The target is a Roadblock/LAMTOR2 domain-containing protein from Desulfurobacteriaceae.

Target sequence: MTNIAEKAMEEIPYITGYAAVKFNGDILSITGEETEKILNDIQAIVKNYINIYQTLGEYAVGIPKEILMNTTEITLLIRLFYNNEFFQLALLKKDANLGYTRYMLHQYSKVIAEEV

Starting nanobody, numbered sequentially along the chain: EVQLVESGGGLVEAGGSLRLSCVASGLPFDRYDMAWFRQVPGQEREFVSHISSTGRSTYYADSVKGRFTISRDNAKNAMYLQMNELKPDDTAVYYCAAVLVVLFGDFSPESYRFWGQGTQVTVSS

The predicted pose of the binder on its target:
Amino acid sequence: MTNIAEKAMEEIPYITGYAAVKFNGDILSITGEETEKILNDIQAIVKNYINIYQTLGEYAVGIPKEILMNTTEITLLIRLFYNNEFFQLALLKKDANLGYTRYMLHQYSKVIAEEV
Amino acid sequence: EVQLVESGGGLVEAGGSLRLSCVASGLPFDRYDMAWFRQVPGQEREFVSHISSTGRSTYYADSVKGRFTISRDNAKNAMYLQMNELKPDDTAVYYCAAVLVVLFGDFSPESYRFWGQGTQVTVSS
Repeated sequence: MTNIAEKAMEEIPYITGYAAVKFNGDILSITGEETEKILNDIQAIVKNYINIYQTLGEYAVGIPKEILMNTTEITLLIRLFYNNEFFQLALLKKDANLGYTRYMLHQYSKVIAEEV
Repeated sequence: EVQLVESGGGLVEAGGSLRLSCVASGLPFDRYDMAWFRQVPGQEREFVSHISSTGRSTYYADSVKGRFTISRDNAKNAMYLQMNELKPDDTAVYYCAAVLVVLFGDFSPESYRFWGQGTQVTVSS
């Protein structure tokens, strides 16, 4: 089993936490106790996020793919992968390179899809 | 406008079988997770079964495992519930429900966005 969380901590500058979690709740890879503690809050956020898209009409706006949330100090990035029924979560310091982060999360998603 | 229409309910003797259908319109059906709930008057809706948009993942309430089978046909925009070995305790109004995703097995009614009008199933002893 590839330890994606360890790879993320090594490969993404300014990352402070990572999780890959199946929609059923099984943790595929995770780093940091603070990351695990917020998973129930992430569930609530995703639930409300998809309600917005369902209200707007999926034919008009597509399906929810990514949530990006900023504080003055950190960025929280969530990406949903419906075909393989998992999501990725990254916690980043402010000013992290989001383009590079998205690229790396995409690469990790290919590895995860092969192992699930 | 999204519509979910259940059919296939009726009266059946204990030990019998029944097959419920739910036909969806107004949504891209192959993107939606689907579920069956049931409700007895005076009680809250009870989770029965859930099927992922691809059909790859299925979930069942303990009370129906081994007796009920959820399935879907995305080409027909339809979901089904095959109910075998029916018991009087299965008597309820059965509802079809839809949502884009449920996380962490939260199969509570609040997780689902769209609902059908229900179909009555009555199991006589």

All structures and binding outcomes here are computed predictions, and none has been measured.

Round 1 puts threonine in place of Val99, a binder CDR3 residue that only grazes the target's Gln54. Predicted affinity turns out lower than for the starting design, which remains the running best. The variant has no reliable modelled pose, and so slight an original contact does not explain the loss.

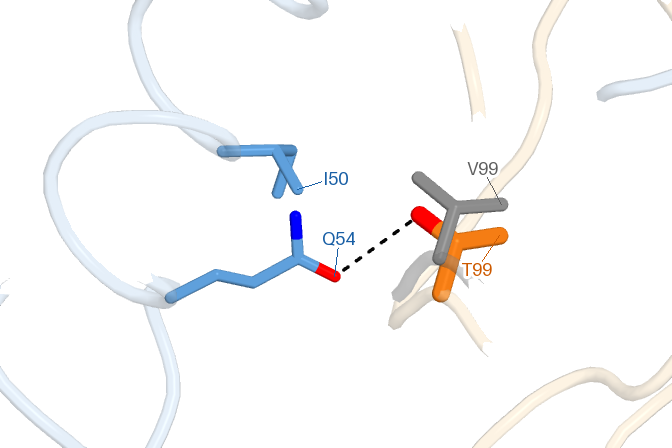
Threonine in place of Val99 near the target's Ile50 and Gln54, with the old side chain gray, the new one orange and target residues blue. Here and below, any dashes link polar atoms that lie close in one sampled model; the text goes by what most predictions agree on, which may be fewer bonds.

Round 2 combines arginine in place of Tyr32, phenylalanine in place of Leu100 and leucine in place of Asp106. In CDR1, Tyr32 rests against the target's Gln54 and Glu58. In CDR3, Leu100 contacts the target's Ile50, Gln54 and Pro64, with a backbone hydrogen bond to Gln54, and Asp106 forms a salt bridge with its Lys47. The set seems to hurt predicted binding badly. No dependable pose emerges. Crowding at position 100 or the loss of the charge pair could contribute, but the effects cannot be separated.

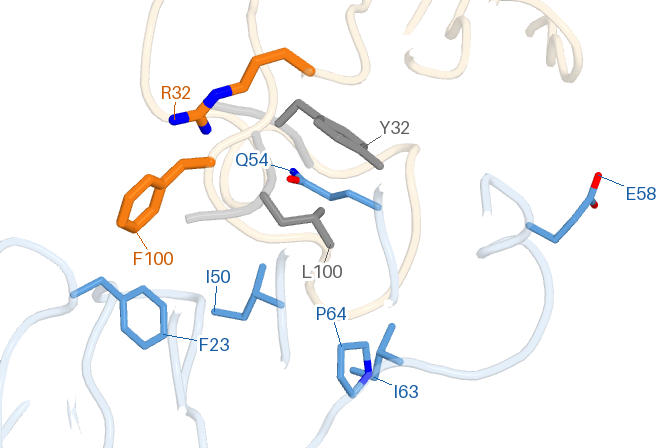
Phenylalanine in place of Leu100 and arginine in place of Tyr32, with the target's Ile50, Gln54, Glu58 and Pro64.

Round 3 tries aspartate in place of Ser57, which hydrogen-bonds from CDR2 to the target's Glu85. This is likely a large setback for predicted binding. The model cannot place the variant with confidence. Plausibly, exchanging a hydrogen-bond donor for a negative charge sets up repulsion with the glutamate.

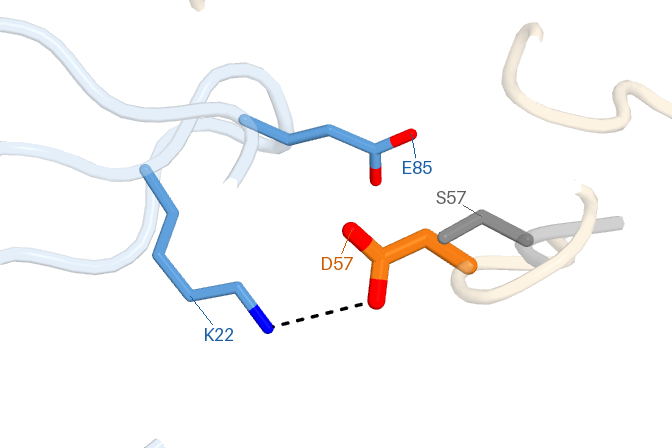
Aspartate in place of Ser57, with the target's Lys22 and Glu85.

Round 4 puts lysine in place of Ser111, a CDR3 residue that just brushes the target's Lys47. Computed affinity comes out lower. There is no trustworthy pose, though a second positive charge near that lysine may be unwelcome.

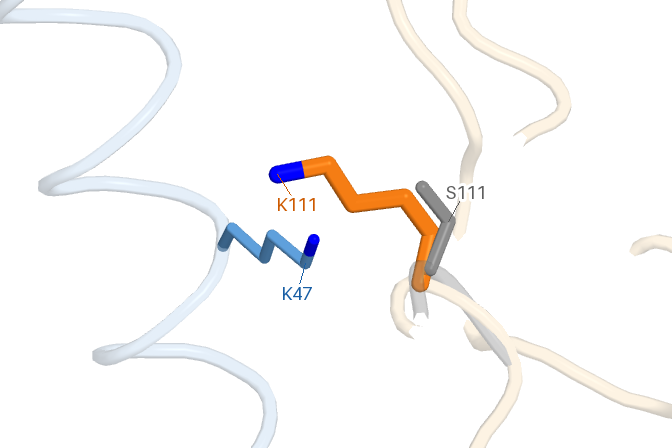
Lysine in place of Ser111, laid onto the earlier design's pose near the target's Lys47.

Round 5 has glycine in place of Leu103. This CDR3 leucine nestles against the target's Phe23, Gln43, Val46 and Phe87, and its backbone hydrogen-bonds to Gln43. The replacement seems to hurt modelled binding severely. No settled pose results. Glycine probably leaves a largely hydrophobic patch uncovered and makes the loop more flexible.

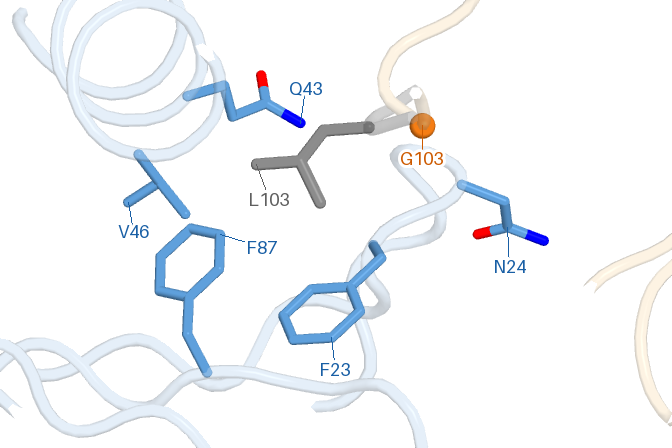
Glycine in place of Leu103, with the target's Phe23, Gln43, Val46 and Phe87.

Round 6 makes three CDR3 replacements: leucine in place of Phe104, tyrosine in place of Glu110 and lysine in place of Phe114. Phe104 lies against the target's Val21, Gly25, Leu39, Gln43 and Phe87, and shares a backbone hydrogen bond with its Phe23. The backbone of Glu110 bonds to the target's Lys47, while Phe114 leans on its Gln54. The prediction makes this a major setback, with no reliable pose. Removing two aromatic rings may cost packing, though no single replacement can be blamed.

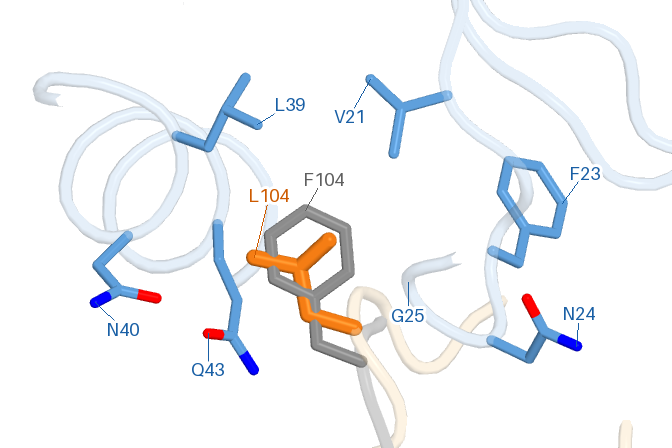
Leucine in place of Phe104, with the target's Val21, Phe23, Gly25, Leu39 and Gln43.

Round 7 returns to that broad contact with valine in place of Phe104, on its own. Predicted affinity is lower, and the pose is uncertain. A short, branched side chain probably cannot span the space the ring fills between the target's strands and helix.

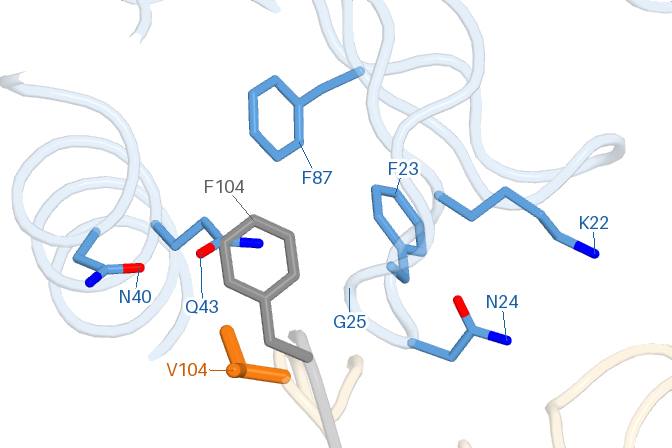
Valine in place of Phe104, with the target's Phe23, Gly25, Gln43 and Phe87.

Round 8 brings asparagine in place of Arg31, lysine in place of Ser52 and glutamine in place of Arg56. Arg31 in CDR1 touches the target's Ile63. In CDR2, Ser52 hydrogen-bonds to the target's Glu85, and Arg56 to the backbone of its Asn83. Together the replacements seem to hurt predicted binding greatly, leaving no convincing pose. Lysine could in principle pair with Glu85, but it may be too long for a spot that suits serine. Its share of the loss is unknown.

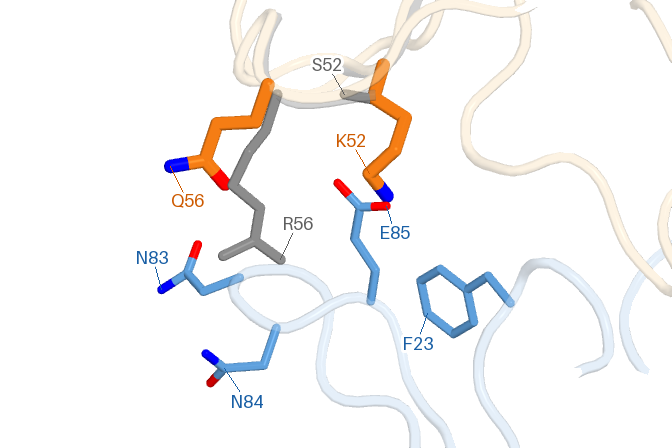
Lysine in place of Ser52 and glutamine in place of Arg56, laid onto the earlier design's pose near the target's Asn83 and Glu85.

Round 9 combines lysine in place of Tyr32, tryptophan in place of Val101 and glutamine in place of Ser111. Tyr32 meets the target's Gln54 and Glu58, Val101 in CDR3 fits among its Phe23, Ile50 and Tyr82, and Ser111 skims its Lys47. This is likely a large setback in computed binding. No firm pose is found. Tryptophan may overfill the valine's niche, although either other replacement could also be responsible.

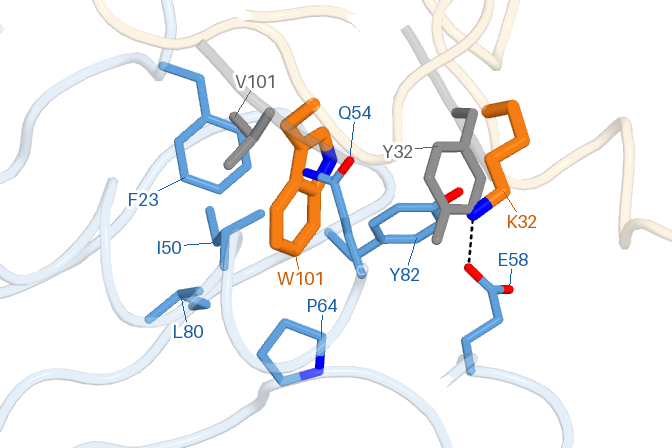
Tryptophan in place of Val101 and lysine in place of Tyr32, with the target's Phe23, Ile50, Gln54, Glu58 and Tyr82.

Round 10 puts tyrosine in place of Arg31, which lies against Ile63 in a target loop. Predicted affinity turns out higher, and this design becomes the running best. Tyr31 keeps the Ile63 contact, and the binder's Thr54 now reaches the target's Asn83. An aromatic ring probably suits the hydrophobic isoleucine better than a flexible, charged side chain does.

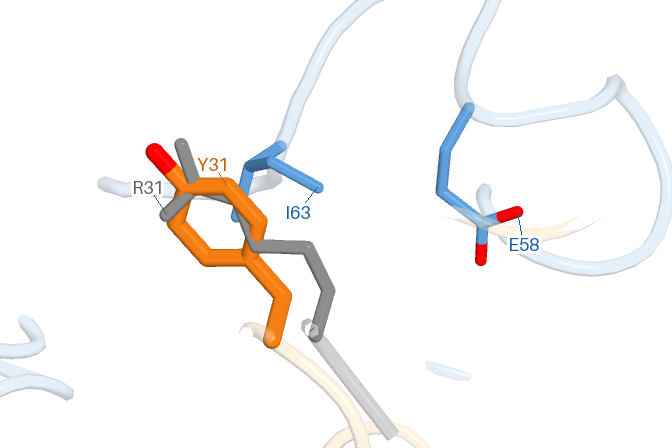
Tyrosine in place of Arg31, with the target's Glu58 and Ile63.

Round 11 adds aspartate in place of Ser57, tyrosine in place of Phe104 and glutamine in place of Gly105. Ser57 bonds to the target's Glu85. Phe104 now contacts the target's Val21, Gly25, Gln43 and Phe87 and bonds to the Phe23 backbone, while Gly105 has no lasting contact. The combination seems to hurt modelled binding and is dropped.

Asp57 forms a salt bridge with the target's Lys22 but sits close to the like-charged Glu85. Tyr104 keeps the Phe23 bond and adds one to the Gln43 backbone, yet loses Val21 and Phe87. Gln105 touches the target's Asn24. Despite some gains elsewhere, including a salt bridge from the binder's Arg113 to the target's Glu58, CDR1 loses its contacts with the target's Tyr59 and its hydrogen bond to Glu58. Repulsion at position 57 would fit round 3, but it is not isolated here.

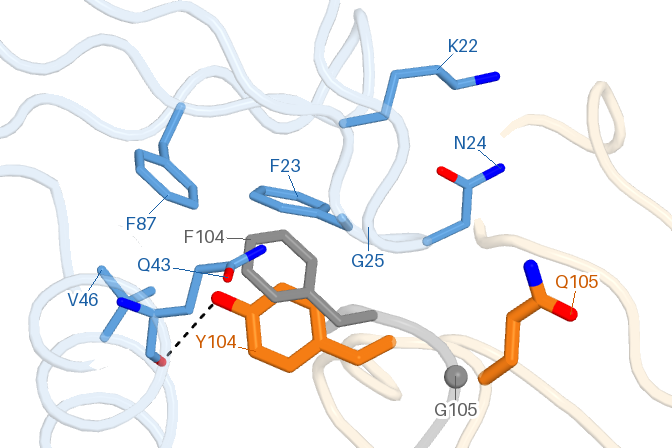
Tyrosine in place of Phe104 and glutamine in place of Gly105, with the target's Phe23, Asn24, Gly25 and Gln43.

Round 12 tries phenylalanine in place of Leu103, which contacts the target's Phe23, Gln43, Val46 and Phe87. It is likely a setback for predicted binding. The ring keeps Phe23 and Val46 and reaches Lys47 and Ile50, but gives up Phe87 and Gln43, including the backbone hydrogen bond. CDR1 again slips from the target's Tyr59. The larger side chain appears to shift the fit.

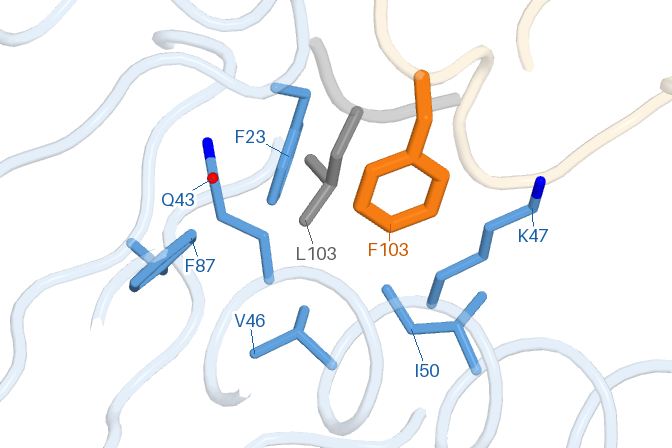
Phenylalanine in place of Leu103, with the target's Phe23, Gln43, Val46, Lys47, Ile50 and Phe87.

Round 13 combines threonine in place of Val99, tyrosine in place of Phe104 and glutamine in place of Gly105. Val99 grazes the target's Gln54, Phe104 occupies the site by its Val21, Gly25, Gln43 and Phe87, and Gly105 makes no consistent contact. Computed affinity turns out much higher, and all three replacements join Tyr31 in the running best.

Thr99 hydrogen-bonds to the target's Gln54, and Gln105 rests on its Asn24. Tyr104 retains the Phe23 backbone bond, lies against Gly25, Leu39, Gln43 and Phe87, and hydrogen-bonds to the Leu39 backbone. Adding polar bonds while keeping the ring's packing plausibly explains the gain. Still, Thr99 alone fares worse in round 1, and the other two fare worse alongside Asp57, so the credit belongs to the combination.

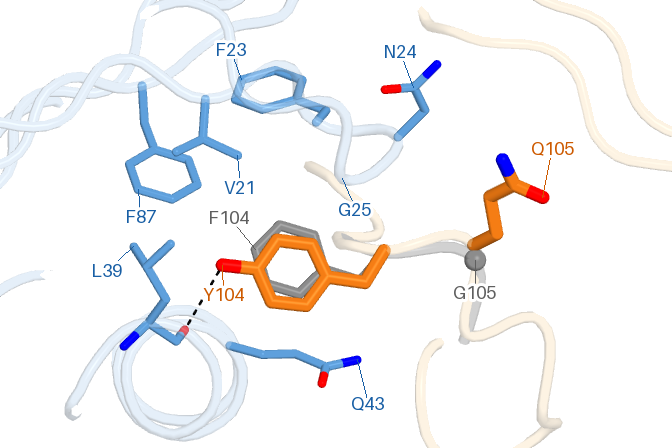
Tyrosine in place of Phe104 and glutamine in place of Gly105, with the target's Phe23, Asn24, Gly25, Leu39, Gln43 and Phe87.

Round 14 puts tyrosine in place of Leu103, which now touches the target's Phe23, Gln43 and Val46 and retains its backbone bond to Gln43. This seems to hurt predicted binding badly, and no credible pose remains. Taken with the glycine and phenylalanine results, it suggests that the site needs filling but accommodates a ring poorly.

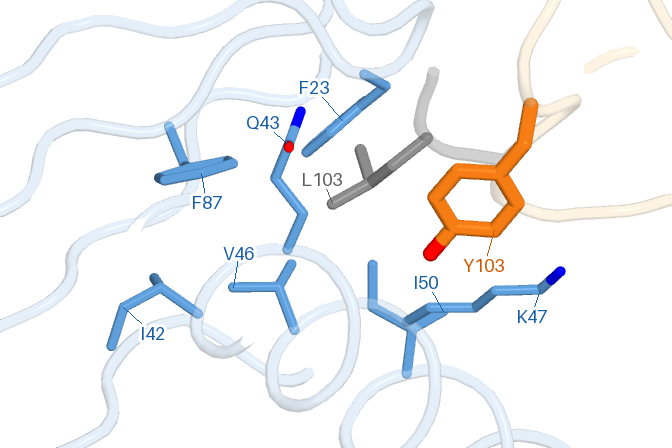
Tyrosine in place of Leu103, with the target's Phe23, Gln43, Val46 and Phe87.

Round 15 has phenylalanine in place of Tyr32, arginine in place of the binder's Tyr59 and arginine in place of Asp106. Tyr32 leans on the target's Gln54. Tyr59, in CDR2, lightly touches the target's Asn24, and Asp106 now only skims its Gln43 and Lys47. The set is predicted to be a large setback, with no dependable pose. Arg106 might repel Lys47, but these modest contacts do not pinpoint a cause.

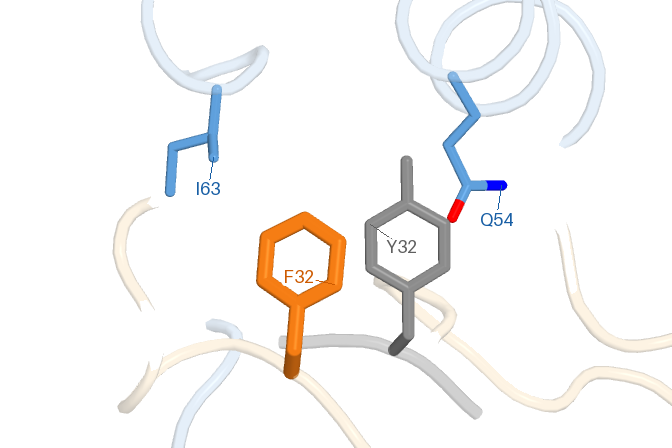
Phenylalanine in place of Tyr32, with the target's Gln54 and Ile63.

The best design overall is that of round 13, carrying Tyr31, Thr99, Tyr104 and Gln105. It is predicted to bind much better than the starting design, although its modelled interface is only moderately certain.

Final sequence: EVQLVESGGGLVEAGGSLRLSCVASGLPFDYYDMAWFRQVPGQEREFVSHISSTGRSTYYADSVKGRFTISRDNAKNAMYLQMNELKPDDTAVYYCAATLVVLYQDFSPESYRFWGQGTQVTVSS

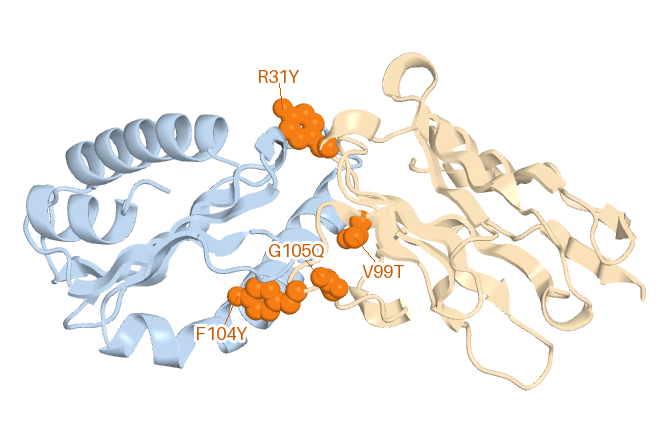
The whole final complex, with the target pale blue, the binder pale orange and the side chains that differ from the start as orange spheres.

The predictions favor a binder whose CDR3 covers the target's hydrophobic surface with closely sized side chains. That means keeping Leu100 against the target's Ile50 and Pro64, Val101 among its Phe23, Ile50 and Tyr82, and Leu103 against its Phe23 and Val46. Binder position 104 suits an aromatic ring, with tyrosine doing best in company with Thr99, which bonds to the target's Gln54, and Gln105, which meets its Asn24.

Around this core, the predictions favor tyrosine at binder position 31, against the target's Ile63 and Tyr82. They also favor keeping the small CDR2 hydroxyl residues Ser52, Thr54 and Ser57, all bonded to the target's Glu85. They disfavor a negative charge at binder position 57, lysine at 111, glycine or an aromatic ring at 103, and a small aliphatic side chain at 104. Replacements at binder positions 32, 52, 100, 101 and 106 fare poorly too, but they are tried only in combinations, so the case against each is weaker.